Variants of an antibody Fv against a START-like domain-containing protein

The starting design was an antibody Fv modelled against a START-like domain-containing protein. All structures and binding effects here were computed, and none was measured. Residues are numbered sequentially along each chain, not by an antibody scheme.

Target: MSDKKKFNLEYEIKSSPRILYSFISEANGLNQWFADKVVYRDQTFTFTWDDEEQKAKLLAAKENKFVRFRWLDDEPQYYFEMEIVQDELTNDVALNITDFATEDTIAERKLIWDNQIDYLFGVIGA

Starting design: VH: QVQLVQSGAEVKKPGASVKVSCKASGYTITKSYMNWVRQAPRQGLEWMGMIKPEDGKTRYAQKFKDRVTMTRDTSTSTVYMELSSLRSEDTAVYYCARALSKMLVGKTDYWGQGTLVTVSS VL: DIVMTQTPLSLSVTPGQPASISCRSSESLANSRGILLFYWYLHKPGQPPQLLIYLGFLRFSGVPDRFSGSGSGTDFTLKISRVEAEDVGVYYCMQSLKRPYTFGGGTKVEIK

The light chain supplied most of the initial interface. Light-chain Ile35, Tyr54, Leu55, Phe57 and Leu58 lay along the target helix bearing Glu108, Leu111, Ile112 and Asn115, while light-chain Ser32 and Arg33 reached target Asp36 and Tyr119. In CDR-H3, heavy-chain Lys102 and Lys107 formed salt bridges with target Glu52 and Glu108, respectively. Each variant was built on and compared with the reference, meaning the best design up to that point.

1. For the heavy-chain G26V/light-chain R33F variant, the predicted strength of binding shrank. Light-chain Arg33 in CDR-L1 had paired with target Asp36, hydrogen-bonded to the Ala35 backbone and rested against Tyr119, whereas heavy-chain Gly26 in CDR-H1 had no consistent contact. Phenylalanine cannot replace those polar interactions, but the variant could not be placed reliably on the target, and neither swap could be blamed alone.

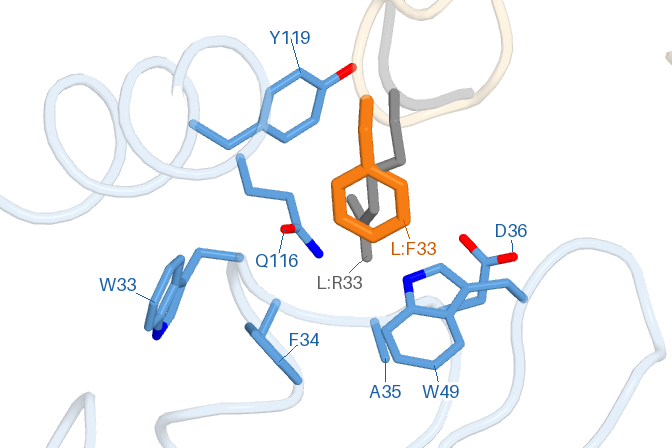
Light-chain R33F, with the old side chain in gray, the new one in orange and target residues, including Ala35, Asp36 and Tyr119, in blue. Throughout, dashed lines are the polar contacts of just the one model drawn; the text goes by what most predictions agree on, which may be fewer bonds.

2. The heavy chain received Y33L/M103F, and the computed outcome for binding was a decline. Heavy-chain Tyr33 in CDR-H1 had lacked a stable partner, and Met103 in CDR-H3 had only grazed target Ile112. The variant's position on the target was uncertain, so contacts offered no explanation.

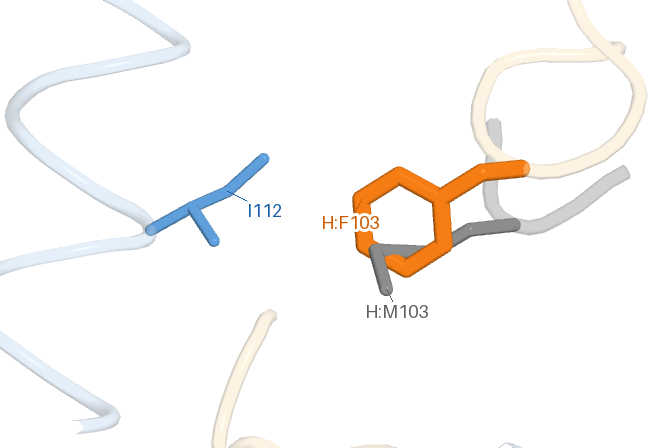
Heavy-chain M103F beside target Ile112.

3. Heavy-chain K102H was expected to leave the strength of the complex about unchanged. Histidine kept the lysine's packing against target Glu52 but lost its salt bridge, suggesting that this charge pair contributed little in the initial pose. The starting design remained the reference.

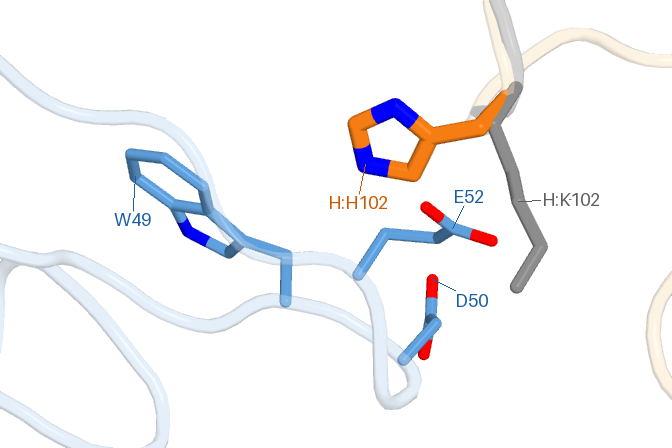
Heavy-chain K102H with target Trp49, Asp50 and Glu52.

4. Predicted binding by the heavy-chain L104G variant far surpassed that of the reference. The CDR-H3 leucine had brushed target Glu108; with glycine, the pose shifted and this position lay loosely beside target Trp49, Asp50 and Gln54. Heavy-chain Tyr33 now met target Glu52, heavy-chain Arg59 hydrogen-bonded to the target Asp51 backbone, and heavy-chain Lys102 moved its packing from target Glu52 to Trp71. Light-chain Ser32 lost its hydrogen bond to target Asp36. Glycine's small size and flexibility probably let the loop settle differently. The swap was carried forward.

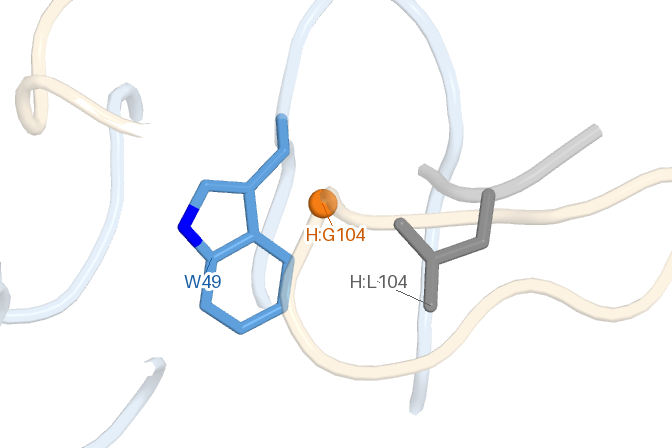
Heavy-chain L104G near target Trp49, with the old binder laid onto the new pose.

5. Following light-chain I35V/R99S, modelled binding was greatly reduced. Ile35 in CDR-L1 had nestled against target Ile112 and Asn115, which the shorter valine scarcely reached. Arg99 in CDR-L3 had formed a salt bridge with target Glu52, and serine found no lasting partner. The pose shifted, and despite some new contacts elsewhere, heavy-chain Tyr33 and Arg59 lost their hydrogen bonds to target Glu52 and Asp51. Looser packing, the missing charge or both could have been responsible.

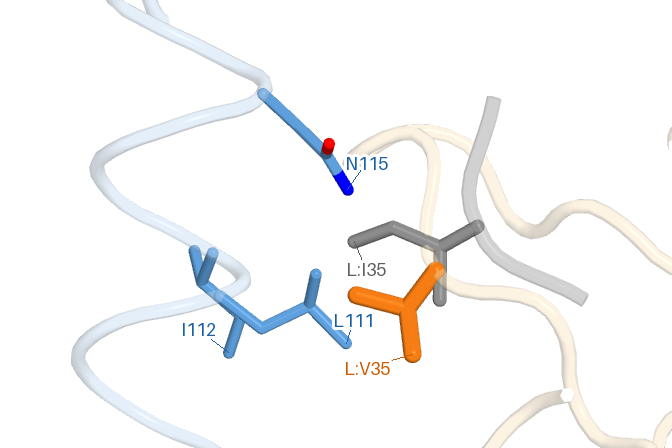
Light-chain I35V with target Leu111, Ile112 and Asn115.

6. For the heavy-chain S101F variant, the computed strength of binding grew. The CDR-H3 serine had made a backbone hydrogen bond to target Gln54, which phenylalanine only skimmed. Heavy-chain Met103 also lost contact with target Gln116, and light-chain Arg33 lost its salt bridge with target Asp36. These contacts did not explain the gain. The variant became the reference.

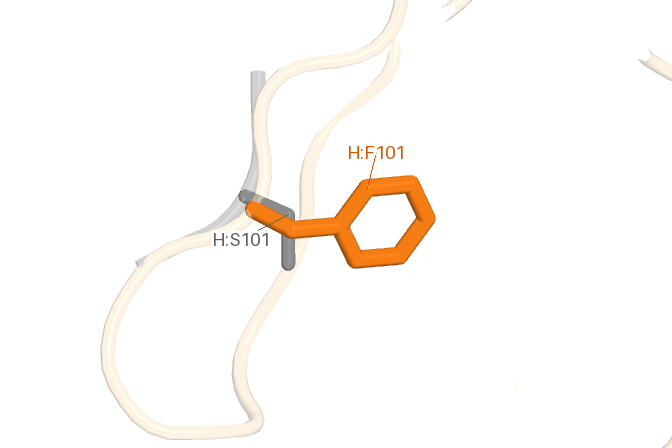
Heavy-chain S101F, with no target residue close enough to be drawn.

7. The next swap was heavy-chain M103A, and the predicted outcome for binding was a steep decline. Methionine had lain among target Phe34, Trp49, Trp71, Ile112 and Trp113. Alanine kept the backbone hydrogen bond to target Gln54 but, of that hydrophobic group, reached only Trp49. Heavy-chain Lys102 also lost its salt bridge with target Asp73. A long, flexible, nonpolar side chain appeared to anchor the loop in this largely aromatic pocket, which a methyl group could not fill.

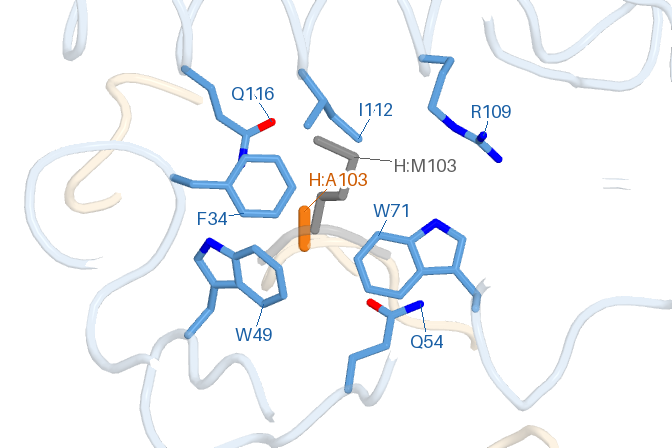
Heavy-chain M103A among target residues including Phe34, Trp49, Trp71 and Ile112.

8. Heavy-chain R59E was expected to weaken the complex. The CDR-H2 arginine had hydrogen-bonded to the backbone of target Asp51 and paired with Glu52, while glutamate held no regular contact. Reversing the charge probably replaced attraction with repulsion beside this acidic stretch of the target.

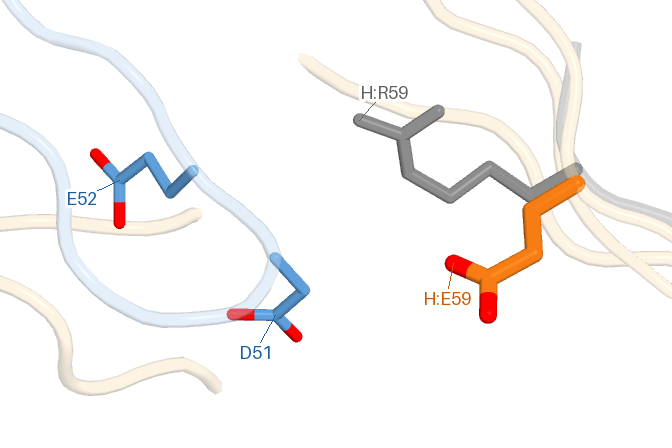
Heavy-chain R59E with target Asp51 and Glu52.

9. Modelled binding by the heavy-chain K102H variant, now built on S101F/L104G, surpassed that of the reference. Lysine had lain against target Gln54 and Trp71 and formed a salt bridge with Asp73. Histidine gave up that bridge, hydrogen-bonded to target Gln54 and Arg109, and sat against Trp71 and Arg109. Heavy-chain Met103 also regained target Gln116. The same swap had been neutral in variant 3, so the compact polar ring seemed to pay off only once the shifted pose gave it these neighbours. It was kept.

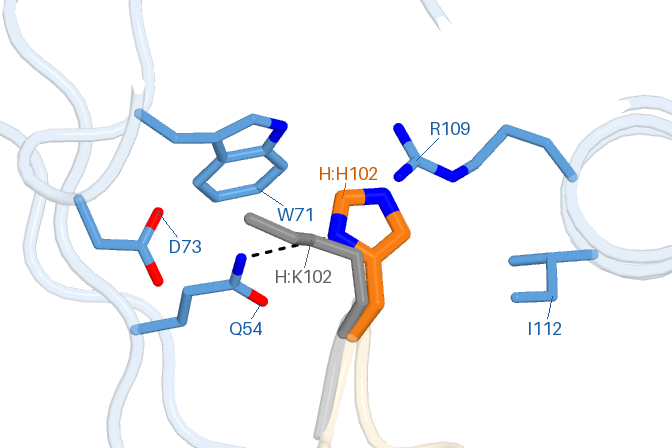
Heavy-chain K102H with target Gln54, Trp71, Asp73 and Arg109.

10. Following light-chain R33Q, predicted binding was reduced. Glutamine preserved the arginine's hydrogen bond and packing with target Gln116 and picked up Trp49, but it lost the hydrogen bond to the target Trp33 backbone and the contact with Tyr119. Arginine's reach and broad, charged tip likely suited this site better, a reading also consistent with variant 1.

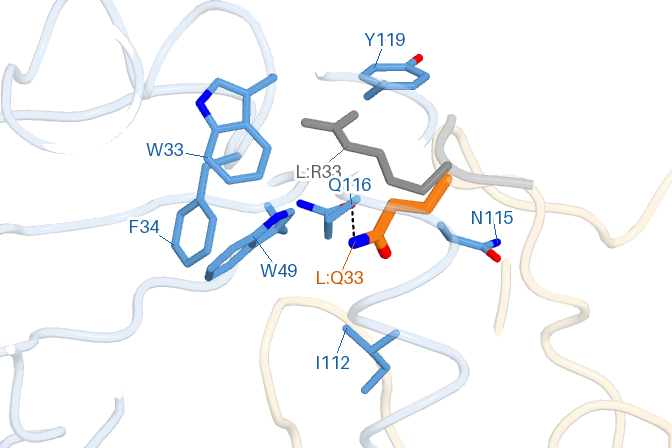
Light-chain R33Q with target Trp33, Trp49, Gln116 and Tyr119.

11. For the light-chain S32K variant, the computed strength of binding persisted at about the same level. The CDR-L1 serine had only lightly contacted target Asp36 and Tyr119. Lysine formed a salt bridge with Asp36, and light-chain Arg33 gained contact with target Asn115. The cost of taking the charges out of water may have offset their pairing. The reference was retained.

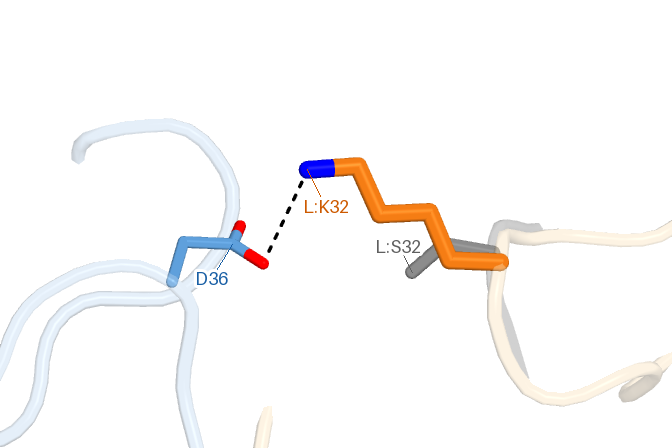
Light-chain S32K beside target Asp36.

12. The light chain received L97V, and the modelled outcome for binding was essentially no change. Neither leucine nor valine at this CDR-L3 position engaged the target consistently, so shortening the side chain presumably disturbed little. The swap was not kept.

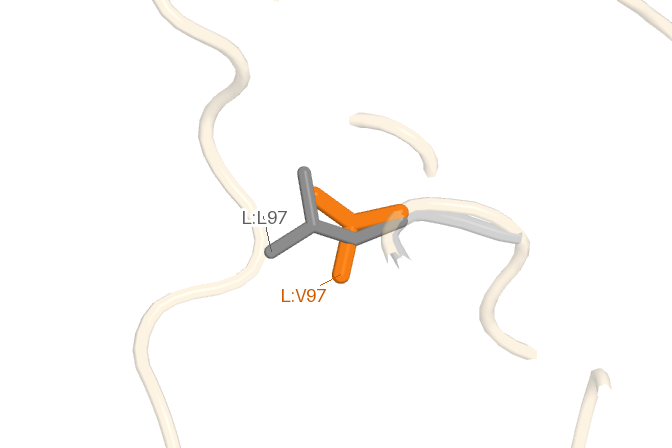
Light-chain L97V, with no target residue near enough to appear.

13. Heavy-chain G106F/light-chain S32K was expected to strengthen the complex. In CDR-H3, Phe106 leaned on target Glu52, where glycine had made no stable contact, and light-chain Lys32 again paired with target Asp36. Heavy-chain Phe101 now met target Trp49 and Glu52, and heavy-chain Lys52 hydrogen-bonded to the target Glu53 backbone. Because S32K alone had been neutral on the same reference, the gain probably depended on the added ring, acting alone or together with the lysine. Both swaps were carried forward.

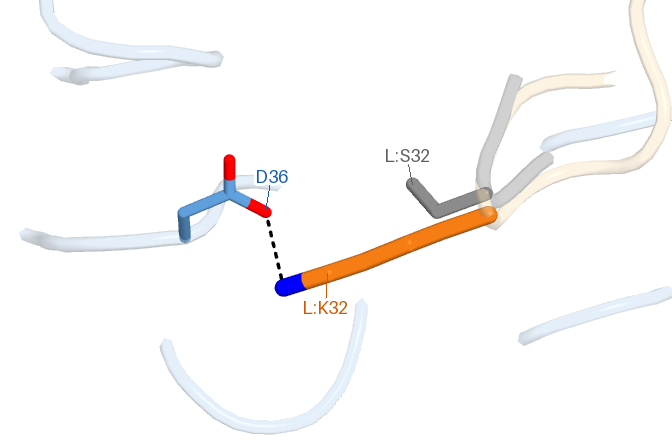
Light-chain S32K in the paired variant, with target Asp36.

14. Predicted binding by the heavy-chain H102A/K107D variant trailed that of the reference. Alanine lost the histidine's hydrogen bond to target Gln54 and its close fit against Trp71 and Arg109. Aspartate replaced the lysine's salt bridge to target Glu108 with a nearby like charge. CDR-L2 gained some packing, but light-chain Tyr54 lost its hydrogen bond to that glutamate. Both swaps were plausibly harmful, and their shares could not be separated.

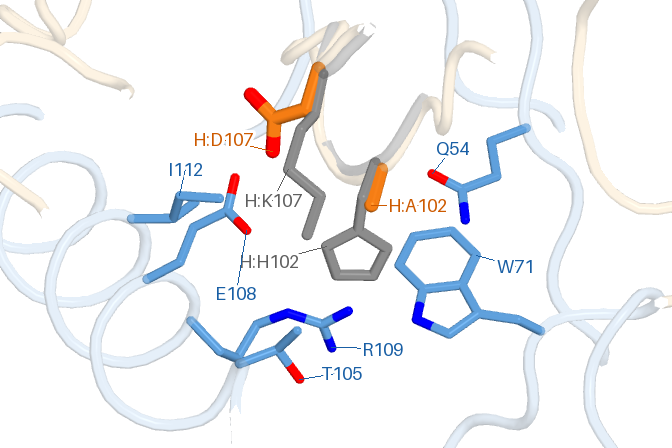
Heavy-chain H102A/K107D with target Gln54, Trp71, Glu108 and Arg109.

15. Following heavy-chain G104I/light-chain G34N, computed binding was reduced. Isoleucine pressed against target Trp49 and Gln116, where glycine had merely brushed Trp49. Position 34 in CDR-L1 stayed in marginal contact with target Asn115. Elsewhere, heavy-chain Lys52 lost its bond to the target Glu53 backbone, and light-chain Arg33 lost packing against target Ala35 and Asn115. Bulk at heavy-chain position 104 may have hindered the fit, in keeping with variant 4, though the light-chain swap could also have contributed.

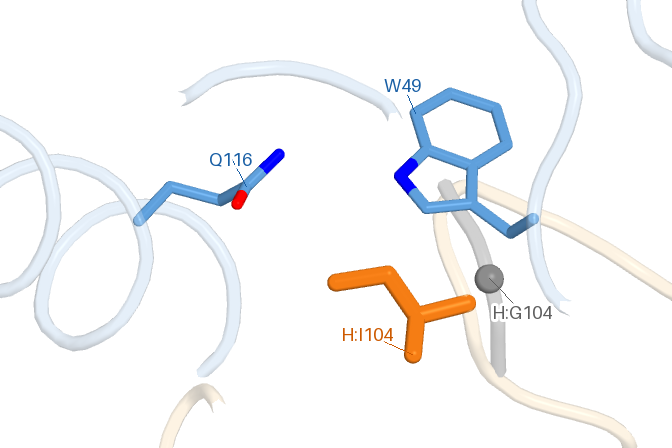
Heavy-chain G104I with target Trp49 and Gln116.

The best design overall was variant 13, which carried heavy-chain S101F/K102H/L104G/G106F and light-chain S32K. It was predicted to bind far better than the starting design, and its interface was modelled with confidence.

Final design: VH: QVQLVQSGAEVKKPGASVKVSCKASGYTITKSYMNWVRQAPRQGLEWMGMIKPEDGKTRYAQKFKDRVTMTRDTSTSTVYMELSSLRSEDTAVYYCARALFHMGVFKTDYWGQGTLVTVSS VL: DIVMTQTPLSLSVTPGQPASISCRSSESLANKRGILLFYWYLHKPGQPPQLLIYLGFLRFSGVPDRFSGSGSGTDFTLKISRVEAEDVGVYYCMQSLKRPYTFGGGTKVEIK

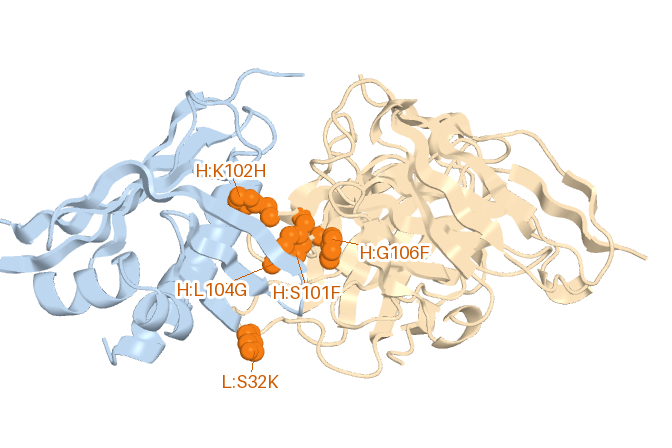
The whole final complex, with the target in pale blue, the binder in pale orange and the side chains that differ from the start as orange spheres.

For this target, the predictions favored a CDR-H3 built around a long hydrophobic side chain, heavy-chain Met103, seated in the aromatic pocket. Around it they preferred a hydrogen-bonding ring at heavy-chain position 102, glycine at 104, and phenylalanines at 101 and 106, the last tested only alongside light-chain Lys32. They also favored arginine at heavy-chain position 59, facing target Asp51 and Glu52, and at light-chain position 33, between the target Trp33 loop and the helix. Support for positive charges at heavy-chain 107 and light-chain 99, and for isoleucine at light-chain 35, came only from paired swaps. Light-chain Tyr54, Leu55, Phe57 and Leu58 covered the helix around target Glu108 and Leu111 but were never varied. The predictions argued against trimming the methionine, putting bulk at heavy-chain position 104, or setting acidic side chains opposite the target's own, and an added salt bridge did not by itself ensure better predicted binding.